# Substitutions in a minibinder for acyl-CoA thioesterase 9

The target is acyl-CoA thioesterase 9, tandem duplicate 2, from Clupeocephala, possibly a single domain of it.

Target sequence: MTVKLPDFSCRTSLASSPFACVCFSLFFQERNIFNRIFGGFLMRKAYELGWANACSYGGCRPNLVAVDDILFQKPVEIGSLLLLSSQVCYTQGKYIQVRVHSEVFDPLTRQHNTTNVFHYTFISDRDVPSIIPKTYGESMLYLDGKRHFNQTVEP

Starting binder: NSPFIEEQATLEVPGGKSRDEVLRIIERRVRDTVRDFKRRHPGAGDNYIINIIIFLDRGDLSDDDIRELIDDLLIFALDYPRVILVMFVN

This is the structural model for those sequences.
């Protein structure tokens, strides 16, 4: 079985609130579908989700400028539940900074364990709405996103 | 021997609903989508993927409510291994 995020039209926000995106991915226990999750597969799915999130937020198809990832050295086993969560955490002009969080979920204990965090810098063909954080958690993501963006675009 | 089939469906969930109401709406849509798919493709067996794109207006749902909803959907998704849920939350 091949897992692919769908192709879709971009959606614009109806409010000034930040747009958040969450993707679910369920890996079958059958060996012929997935033997083992590799970093390349996970990185591709995270990119597709982050791109879709940026596309929906900005109302147009963005281009990738940079990627940075944090690997927690934990492979995803066959039969694991994988959750990818994407957040547009910071924007500046045409640039969209997206954070994608990868977690393994245990349905019996309802515990989540992080496998990766991906940071993507996208550029749109137009200025995008500013992120206005409303909670402490959103403010932390905003500041972290701004830091990653500055590291990408500053000489 | 059937060809592999990939389909997409979209669901918009308006604001002002409780977490449990949102969960039930999504669960019903998944069940109906798979049922209708199998009616249109009775020979598909397990040779398919259905992407269901959800646009959720969170309304007054907290971040904790959204997290709990996601956990419940992950558990629900165990029954539908050929369905991929993608949820956008404003």
């Amino acid at each position: 079985m091949t897992v692919k995020l769908p192709d879709f039209s971009c959606r614009t926000s109806l409010a000034s609130s930040p747009f958040a995106c969450v993707c679910f991915s369920l890996f079958f226990q059958e060996r012929n579908i997935f033997n083992r999750i590799f970093g390349g597969f996970l990185m591709r799915k995270a990119y597709e989700l982050g791109w879709a999130n940026a596309c929906s937020y900005g109302g147009c198809r963005p281009n990738l400028v940079a990627v940075d990832d944090i690997l927690f050295q934990k492979p995803v086993e066959i039969g694991s539940l994988l959750l990818l969560s994407s957040q547009v955490c910071y924007t500046q002009g045409k640039y969209i900074q997206v954070r994608v969080h990868s977690e393994v979920f245990d349905p019996l204990t309802r515990q989540h364990n992080t496998t990766n965090v991906f940071h993507y810098t996208f550029i749109s063909d137009r200025d995008v709405p500013s992120i206005i954080p409303k909670t402490y958690g959103e403010s932390m993501l905003y500041l972290d996103g701004k830091r990653h963006f500055n590291q990408t675009v500053e000489p | 021997n059937s060809p592999f089939i990939e389909e997409q469906a979209t669901l918009e969930v308006p604001g002002g609903k409780s977490r449990d109401e949102v969960l039930r709406i999504i669960e019903r849509r998944v069940r109906d989508t798979v049922r209708d798919f199998k009616r249109r493709h009775p020979g598909a067996g397990d040779n398919y993927i259905i992407n269901i794109i959800i646009f959720l207006d969170r309304g007054d749902l907290s971040d904790d409510d959204i997290r709990e909803l996601i956990d419940d959907l992950l558990i629900f998704a165990l029954d539908y291994p050929r369905v991929i849920l993608v949820m956008f939350v404003n």

All structures and binding changes described here are computational predictions, not observations.

## The third strand and second helix

Round 1 changes the binder's valine 89 to proline, and predicted binding is improved. At this position in the third strand, valine only grazes target Pro18 and Phe19. Proline rests against Phe19, and its backbone forms a hydrogen bond with target Ser17. The binder also shifts, taking its Ile84 off target Val3. Better anchoring of the strand end plausibly explains the gain, and this design becomes the incumbent.

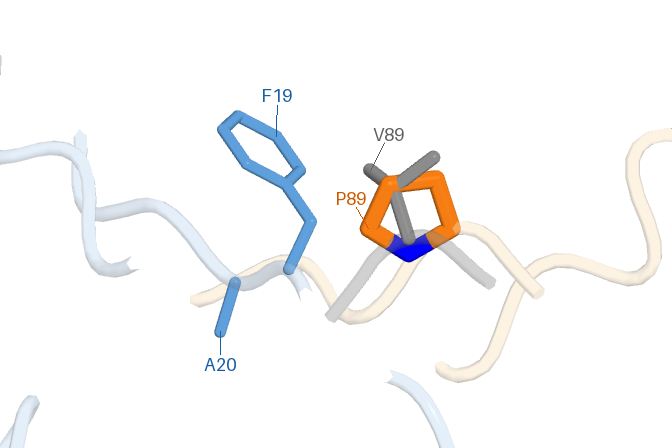
Valine 89 to proline beside target Phe19 and Ala20, with the old side chain gray, the new one orange and target residues blue. The close-ups each come from a single predicted structure, whose polar contacts are dashed; only those that persist from model to model count as bonds in the text.

Round 2 takes alanine 77 to leucine in the second helix, and the modelled interaction gets stronger. Alanine hardly reaches target Ser25 and Leu81, whereas leucine packs against target Cys23, probably filling space that a methyl group leaves empty. Nearby, binder Leu74 trades target Leu83 for Leu81. The substitution is carried forward.

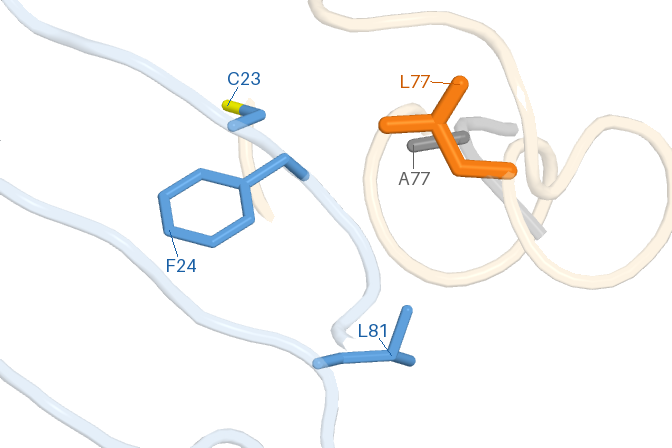
Alanine 77 to leucine, with target Cys23, Phe24 and Leu81.

## The strands, loops and helix face

Round 3 combines glutamine 8 to glutamate, isoleucine 49 to glutamate and phenylalanine 76 to leucine. The design is more likely to bind, by the model. In the first strand, position 8 goes from brushing target Lys4, Leu5 and Pro6 to brushing only Lys4. In the second, position 49 gives up most of its contact with target Met1. Helix position 76 has no lasting target contact with either side chain.

These changes do not explain the gain. Elsewhere, binder Asp46 picks up target Phe27 and binder Leu77 picks up target Phe24, while binder Leu74 leaves target Leu81. No single substitution can be credited, and all three enter the incumbent.

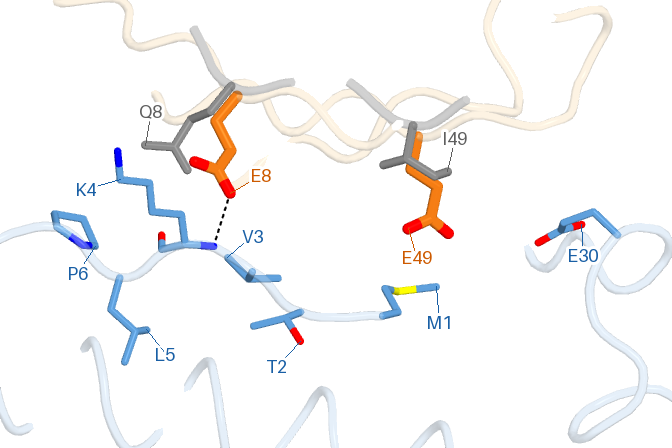
Glutamine 8 to glutamate and isoleucine 49 to glutamate, with target Met1 through Pro6 and Glu30.

Round 4 tests aspartate 46 to serine, leucine 77 to phenylalanine and arginine 82 to glutamate. Predicted binding is sharply reduced. Binder loop residues 46 and 82 both lie against target Phe27 in the incumbent, but serine makes no consistent contact and glutamate moves to target Phe28. Phenylalanine 77 keeps target Cys23 but loses Phe24. New contacts from binder Glu6 to target Lys4 and binder Pro81 to target Phe27 do not make up the difference. Disturbed packing around Phe24 and Phe27 is a possible cause, and the incumbent stays.

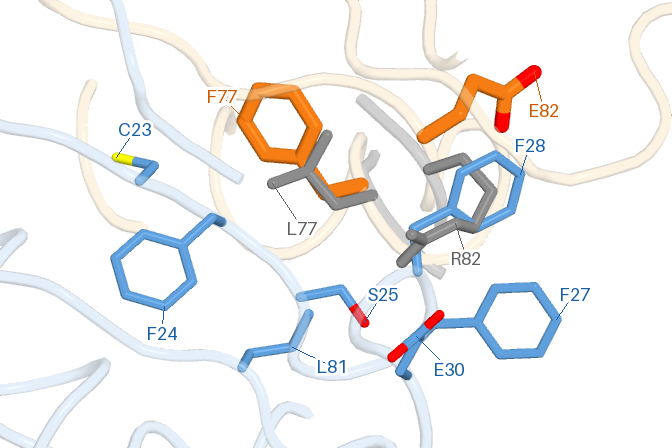
Leucine 77 to phenylalanine and arginine 82 to glutamate, with target residues including Cys23, Phe24, Phe27 and Phe28.

In round 5, glutamate 8 to proline, isoleucine 70 to leucine and leucine 85 to aspartate together make the modelled interaction much weaker. Position 8 loses its faint contact with target Lys4. Helix position 70 keeps target Cys21 but exchanges Leu83 for Cys23. In the third strand, Leu85 shares a backbone hydrogen bond with target Cys23. Aspartate loses that bond, instead lying against target Val22 and Phe24 and forming a salt bridge with Lys45.

The binder shifts, losing both Phe27 contacts and the salt bridge from its Asp71 to target Arg110, although its Arg67 gains one with target Glu103. A charge beside nonpolar residues may upset the strand pairing, and proline, which lacks a backbone NH, may distort the first strand. Their effects cannot be separated, and the set is dropped.

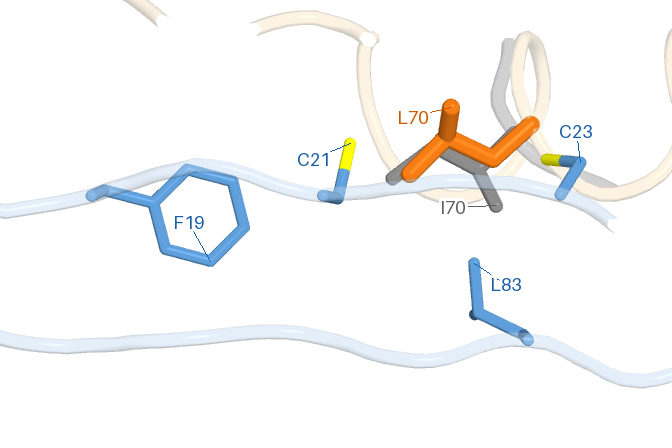
Isoleucine 70 to leucine, with target Phe19, Cys21, Cys23 and Leu83.

## Positions in the binder's strands

Round 6 shortens glutamate 8 to aspartate, which leaves predicted binding essentially unchanged. The glancing contact with target Lys4 disappears, so it seems to contribute little. The incumbent keeps glutamate.

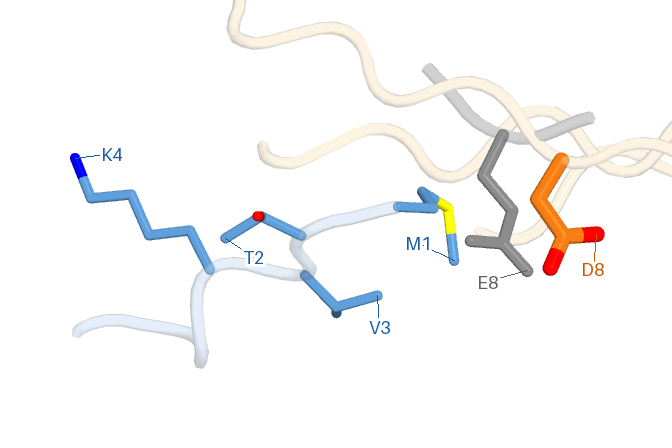
Glutamate 8 to aspartate, with target Met1, Thr2, Val3 and Lys4.

With proline 89 to leucine in round 7, the design is about as likely to bind, by the model. Leucine still packs against target Phe19, and a backbone hydrogen bond to that residue replaces the one to Ser17. Binder Ile84 gains target Met1 and binder Phe88 gains target Ser56, while the bridge from binder Asp71 to target Arg110 is lost. Packing on Phe19 with a backbone anchor appears to matter more than the proline ring itself. Proline is retained.

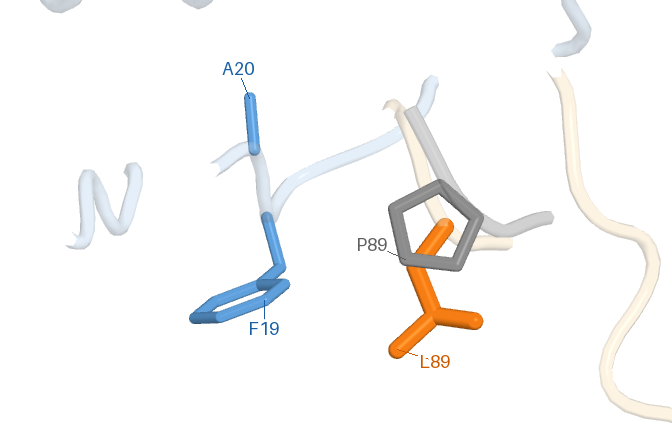
Proline 89 to leucine, with target Phe19 and Ala20.

Round 8 changes asparagine 51 to valine in the second strand, and the modelled interaction holds roughly steady. Asparagine skims target Val3, and valine skims Val3 and Lys4, probably too lightly for a nonpolar side chain to help. Binder Leu74 regains target Leu81, binder Phe88 swaps target Ala52 for Pro6, and binder Glu12 loses its salt bridge with target Arg11. The substitution is not adopted.

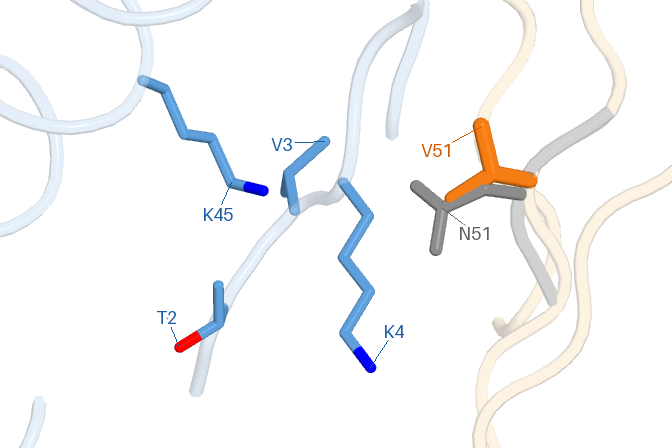
Asparagine 51 to valine, with target Thr2, Val3, Lys4 and Lys45.

## The helix face and surrounding positions

Round 9 introduces leucine 74 to isoleucine, leucine 77 to tyrosine and methionine 87 to leucine. The design is far less likely to bind, by the model. Position 74 keeps target Leu83 and Phe105 but leaves Cys23 for Leu26 and Leu81. Tyrosine 77 also turns to Leu26, abandoning Cys23 and Phe24. In the third strand, Met87 packs against target Cys21 and shares a backbone hydrogen bond with it, whereas leucine only grazes Val22 and Cys23.

Binder Asp46, Ile75 and Leu78 also lose target Phe27, Phe105 and Pro107, respectively. Gains elsewhere, including a salt bridge from binder Glu49 to target Lys45, do not compensate. The pattern suggests that both helix and strand are displaced, though it does not single out a cause. The incumbent is kept.

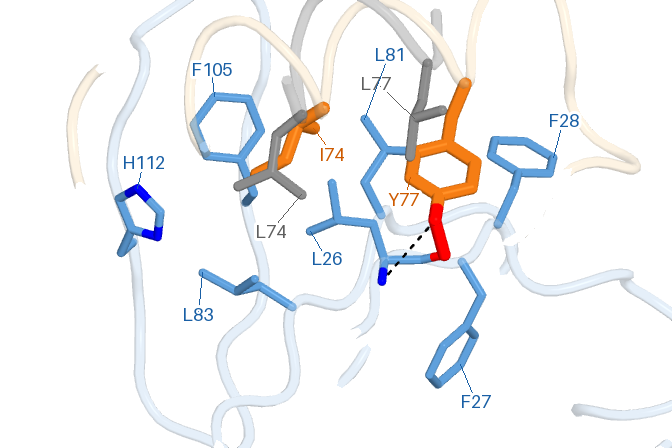
Leucine 74 to isoleucine and leucine 77 to tyrosine, with target residues including Leu26, Leu81, Leu83 and Phe105.

Round 10 makes the substitutions asparagine 47 to tyrosine, leucine 77 to isoleucine and isoleucine 84 to valine, with little change in predicted binding. Loop position 47, previously without a stable contact, reaches target Gln29. Isoleucine 77 keeps target Phe24 and replaces Cys23 with Ser25 and Leu81. Valine 84 lies against Phe24 as isoleucine does, and binder Ile70 adds target Phe19. Similar aliphatic side chains seem acceptable around Phe24, although opposing effects could cancel. None is carried forward.

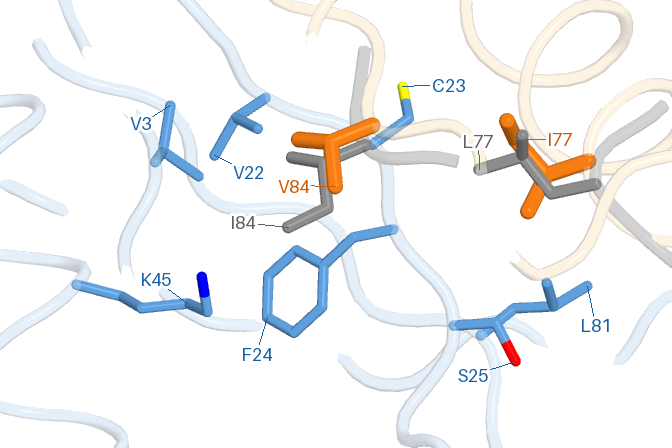
Leucine 77 to isoleucine and isoleucine 84 to valine, with target residues including Cys23, Phe24, Ser25 and Leu81.

In round 11, glutamate 12 to aspartate leaves the modelled interaction about the same. Both side chains form a salt bridge from the first strand to target Arg11, so the shorter acid appears to have enough reach. Glutamate stays.

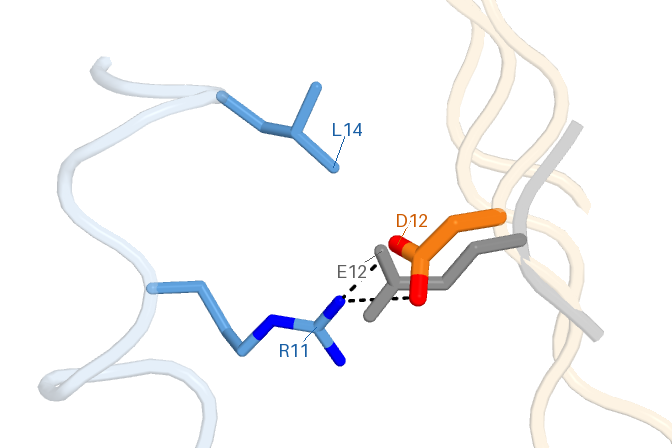
Glutamate 12 to aspartate, with target Arg11 and Leu14.

Round 12 combines glutamate 8 to lysine, leucine 77 to aspartate and leucine 78 to phenylalanine, and predicted binding falls steeply. The model cannot place this binder reliably, so its new contacts are unknown. In the incumbent, Leu77 covers target Cys23 and Phe24, Leu78 covers target Leu81 and Pro107, and Glu8 sits near target Lys4. Burying an acid, crowding in a ring or bringing like charges together could each contribute. All three are discarded.

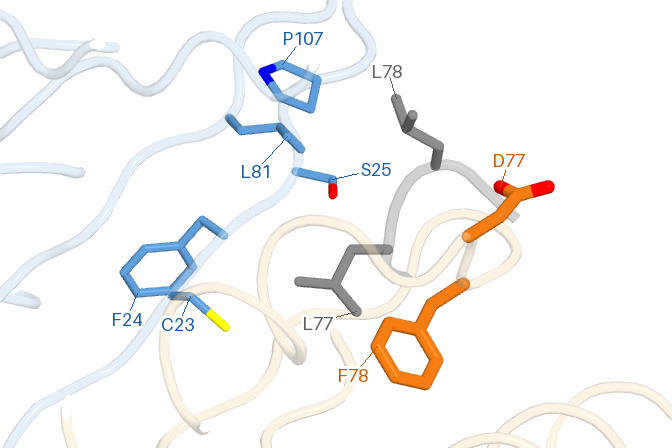
Leucine 77 to aspartate and leucine 78 to phenylalanine, with target Cys23, Phe24, Ser25, Leu81 and Pro107.

## The second helix and neighbouring strands

Round 13 changes glutamate 68 to aspartate, and predicted binding is practically unaffected. Either acid at this helix position has only marginal contact with target Arg110, which is consistent with a peripheral role. The incumbent stands.

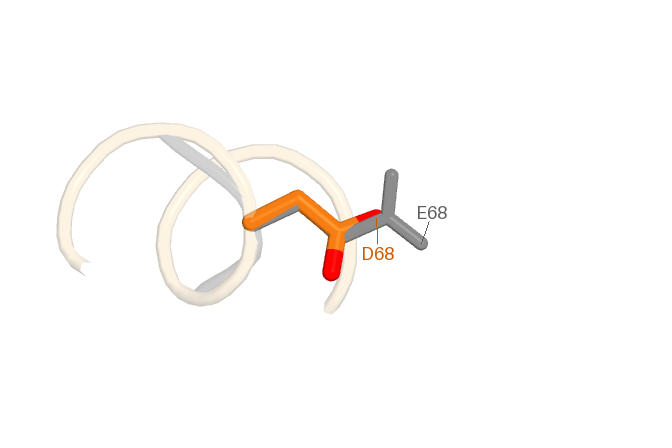
Glutamate 68 to aspartate, with no target residue close enough to be drawn.

Round 14 tests glutamate 12 to asparagine, leucine 74 to arginine and isoleucine 75 to asparagine. The modelled interaction becomes far weaker, and no dependable bound arrangement emerges. In the incumbent, Leu74 sits against target Cys23, Leu83 and Phe105, with Ile75 also on Phe105. Charged and polar replacements probably suit this nonpolar patch poorly, and neutral asparagine 12 cannot form the salt bridge with target Arg11. Their separate costs are unknown, and none is kept.

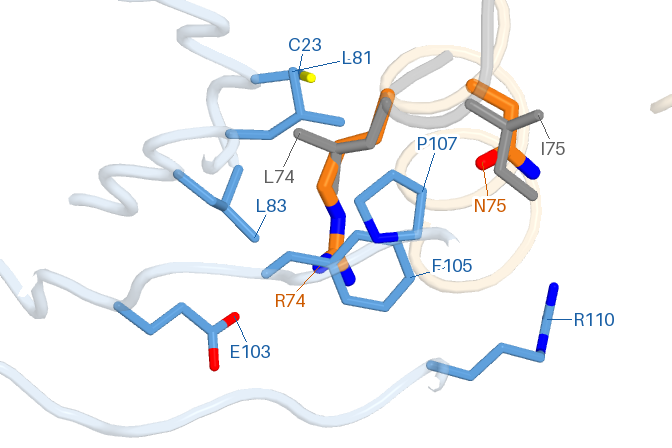
Leucine 74 to arginine and isoleucine 75 to asparagine, with target residues including Cys23, Leu83 and Phe105.

Round 15 takes phenylalanine 55 to leucine in the second strand, and the model finds the design about equally likely to bind. Phenylalanine packs against target Phe8 and Arg11, while leucine only brushes Arg11. Binder Pro81 gains target Phe27, which may offset the loss, or the ring may simply add little. Phenylalanine remains.

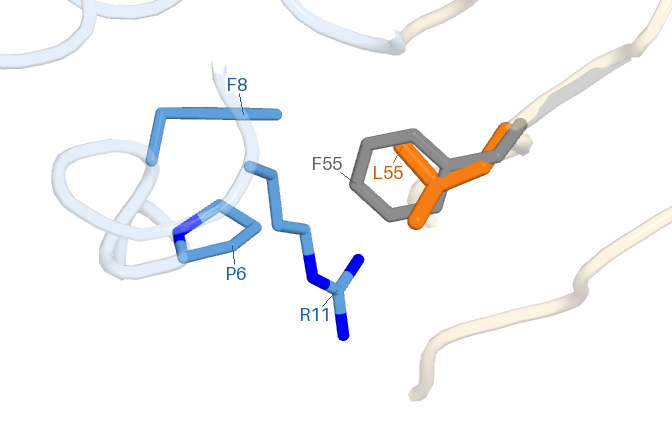
Phenylalanine 55 to leucine, with target Pro6, Phe8 and Arg11.

## The resulting complex

The best design overall is the incumbent from round 3. It carries glutamine 8 to glutamate, isoleucine 49 to glutamate, phenylalanine 76 to leucine, alanine 77 to leucine and valine 89 to proline. Its predicted binding is greatly improved over the start, and the model is confident in its interface.

Final binder: NSPFIEEEATLEVPGGKSRDEVLRIIERRVRDTVRDFKRRHPGAGDNYEINIIIFLDRGDLSDDDIRELIDDLLILLLDYPRVILVMFPN

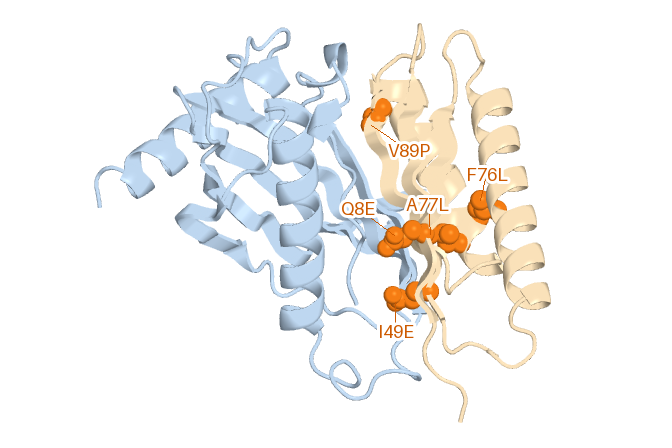
The final complex, with the target pale blue, the binder pale orange and side chains that differ from the start as orange spheres.

## What the target wants from a binder

The predictions favor a strand paired with the target's own, beside a nonpolar helix face. Binder Leu85 and Met87 make backbone hydrogen bonds with target Cys23 and Cys21. Nonpolar side chains accompany them: binder Ile84 on target Phe24, Val86 on Val22, and Phe88 on Phe8, Ala20 and Ala52. At position 89, proline or leucine serves to cover target Phe19.

On the helix, the model favors aliphatic side chains at binder positions 70, 74, 75, 77 and 78, against target Cys21, Cys23, Phe24, Leu81, Leu83, Phe105 and Pro107. Leucine is preferred to alanine at 77, and isoleucine appears tolerated. Around this core, binder Asp71 and Asp72 pair with target Arg110, Asp71 also bonds to target His112, and an acid at binder position 12 meets target Arg11. Binder positions 8, 51, 55 and 68 each accept a modest substitution.

The predictions argue against charged or polar residues on the helix's nonpolar face, aromatic rings at 77 or 78, and changes at 85 or 87 that break the strand pairing, even when a new salt bridge forms. These cautions come from combined substitutions, so they are less certain for any one position.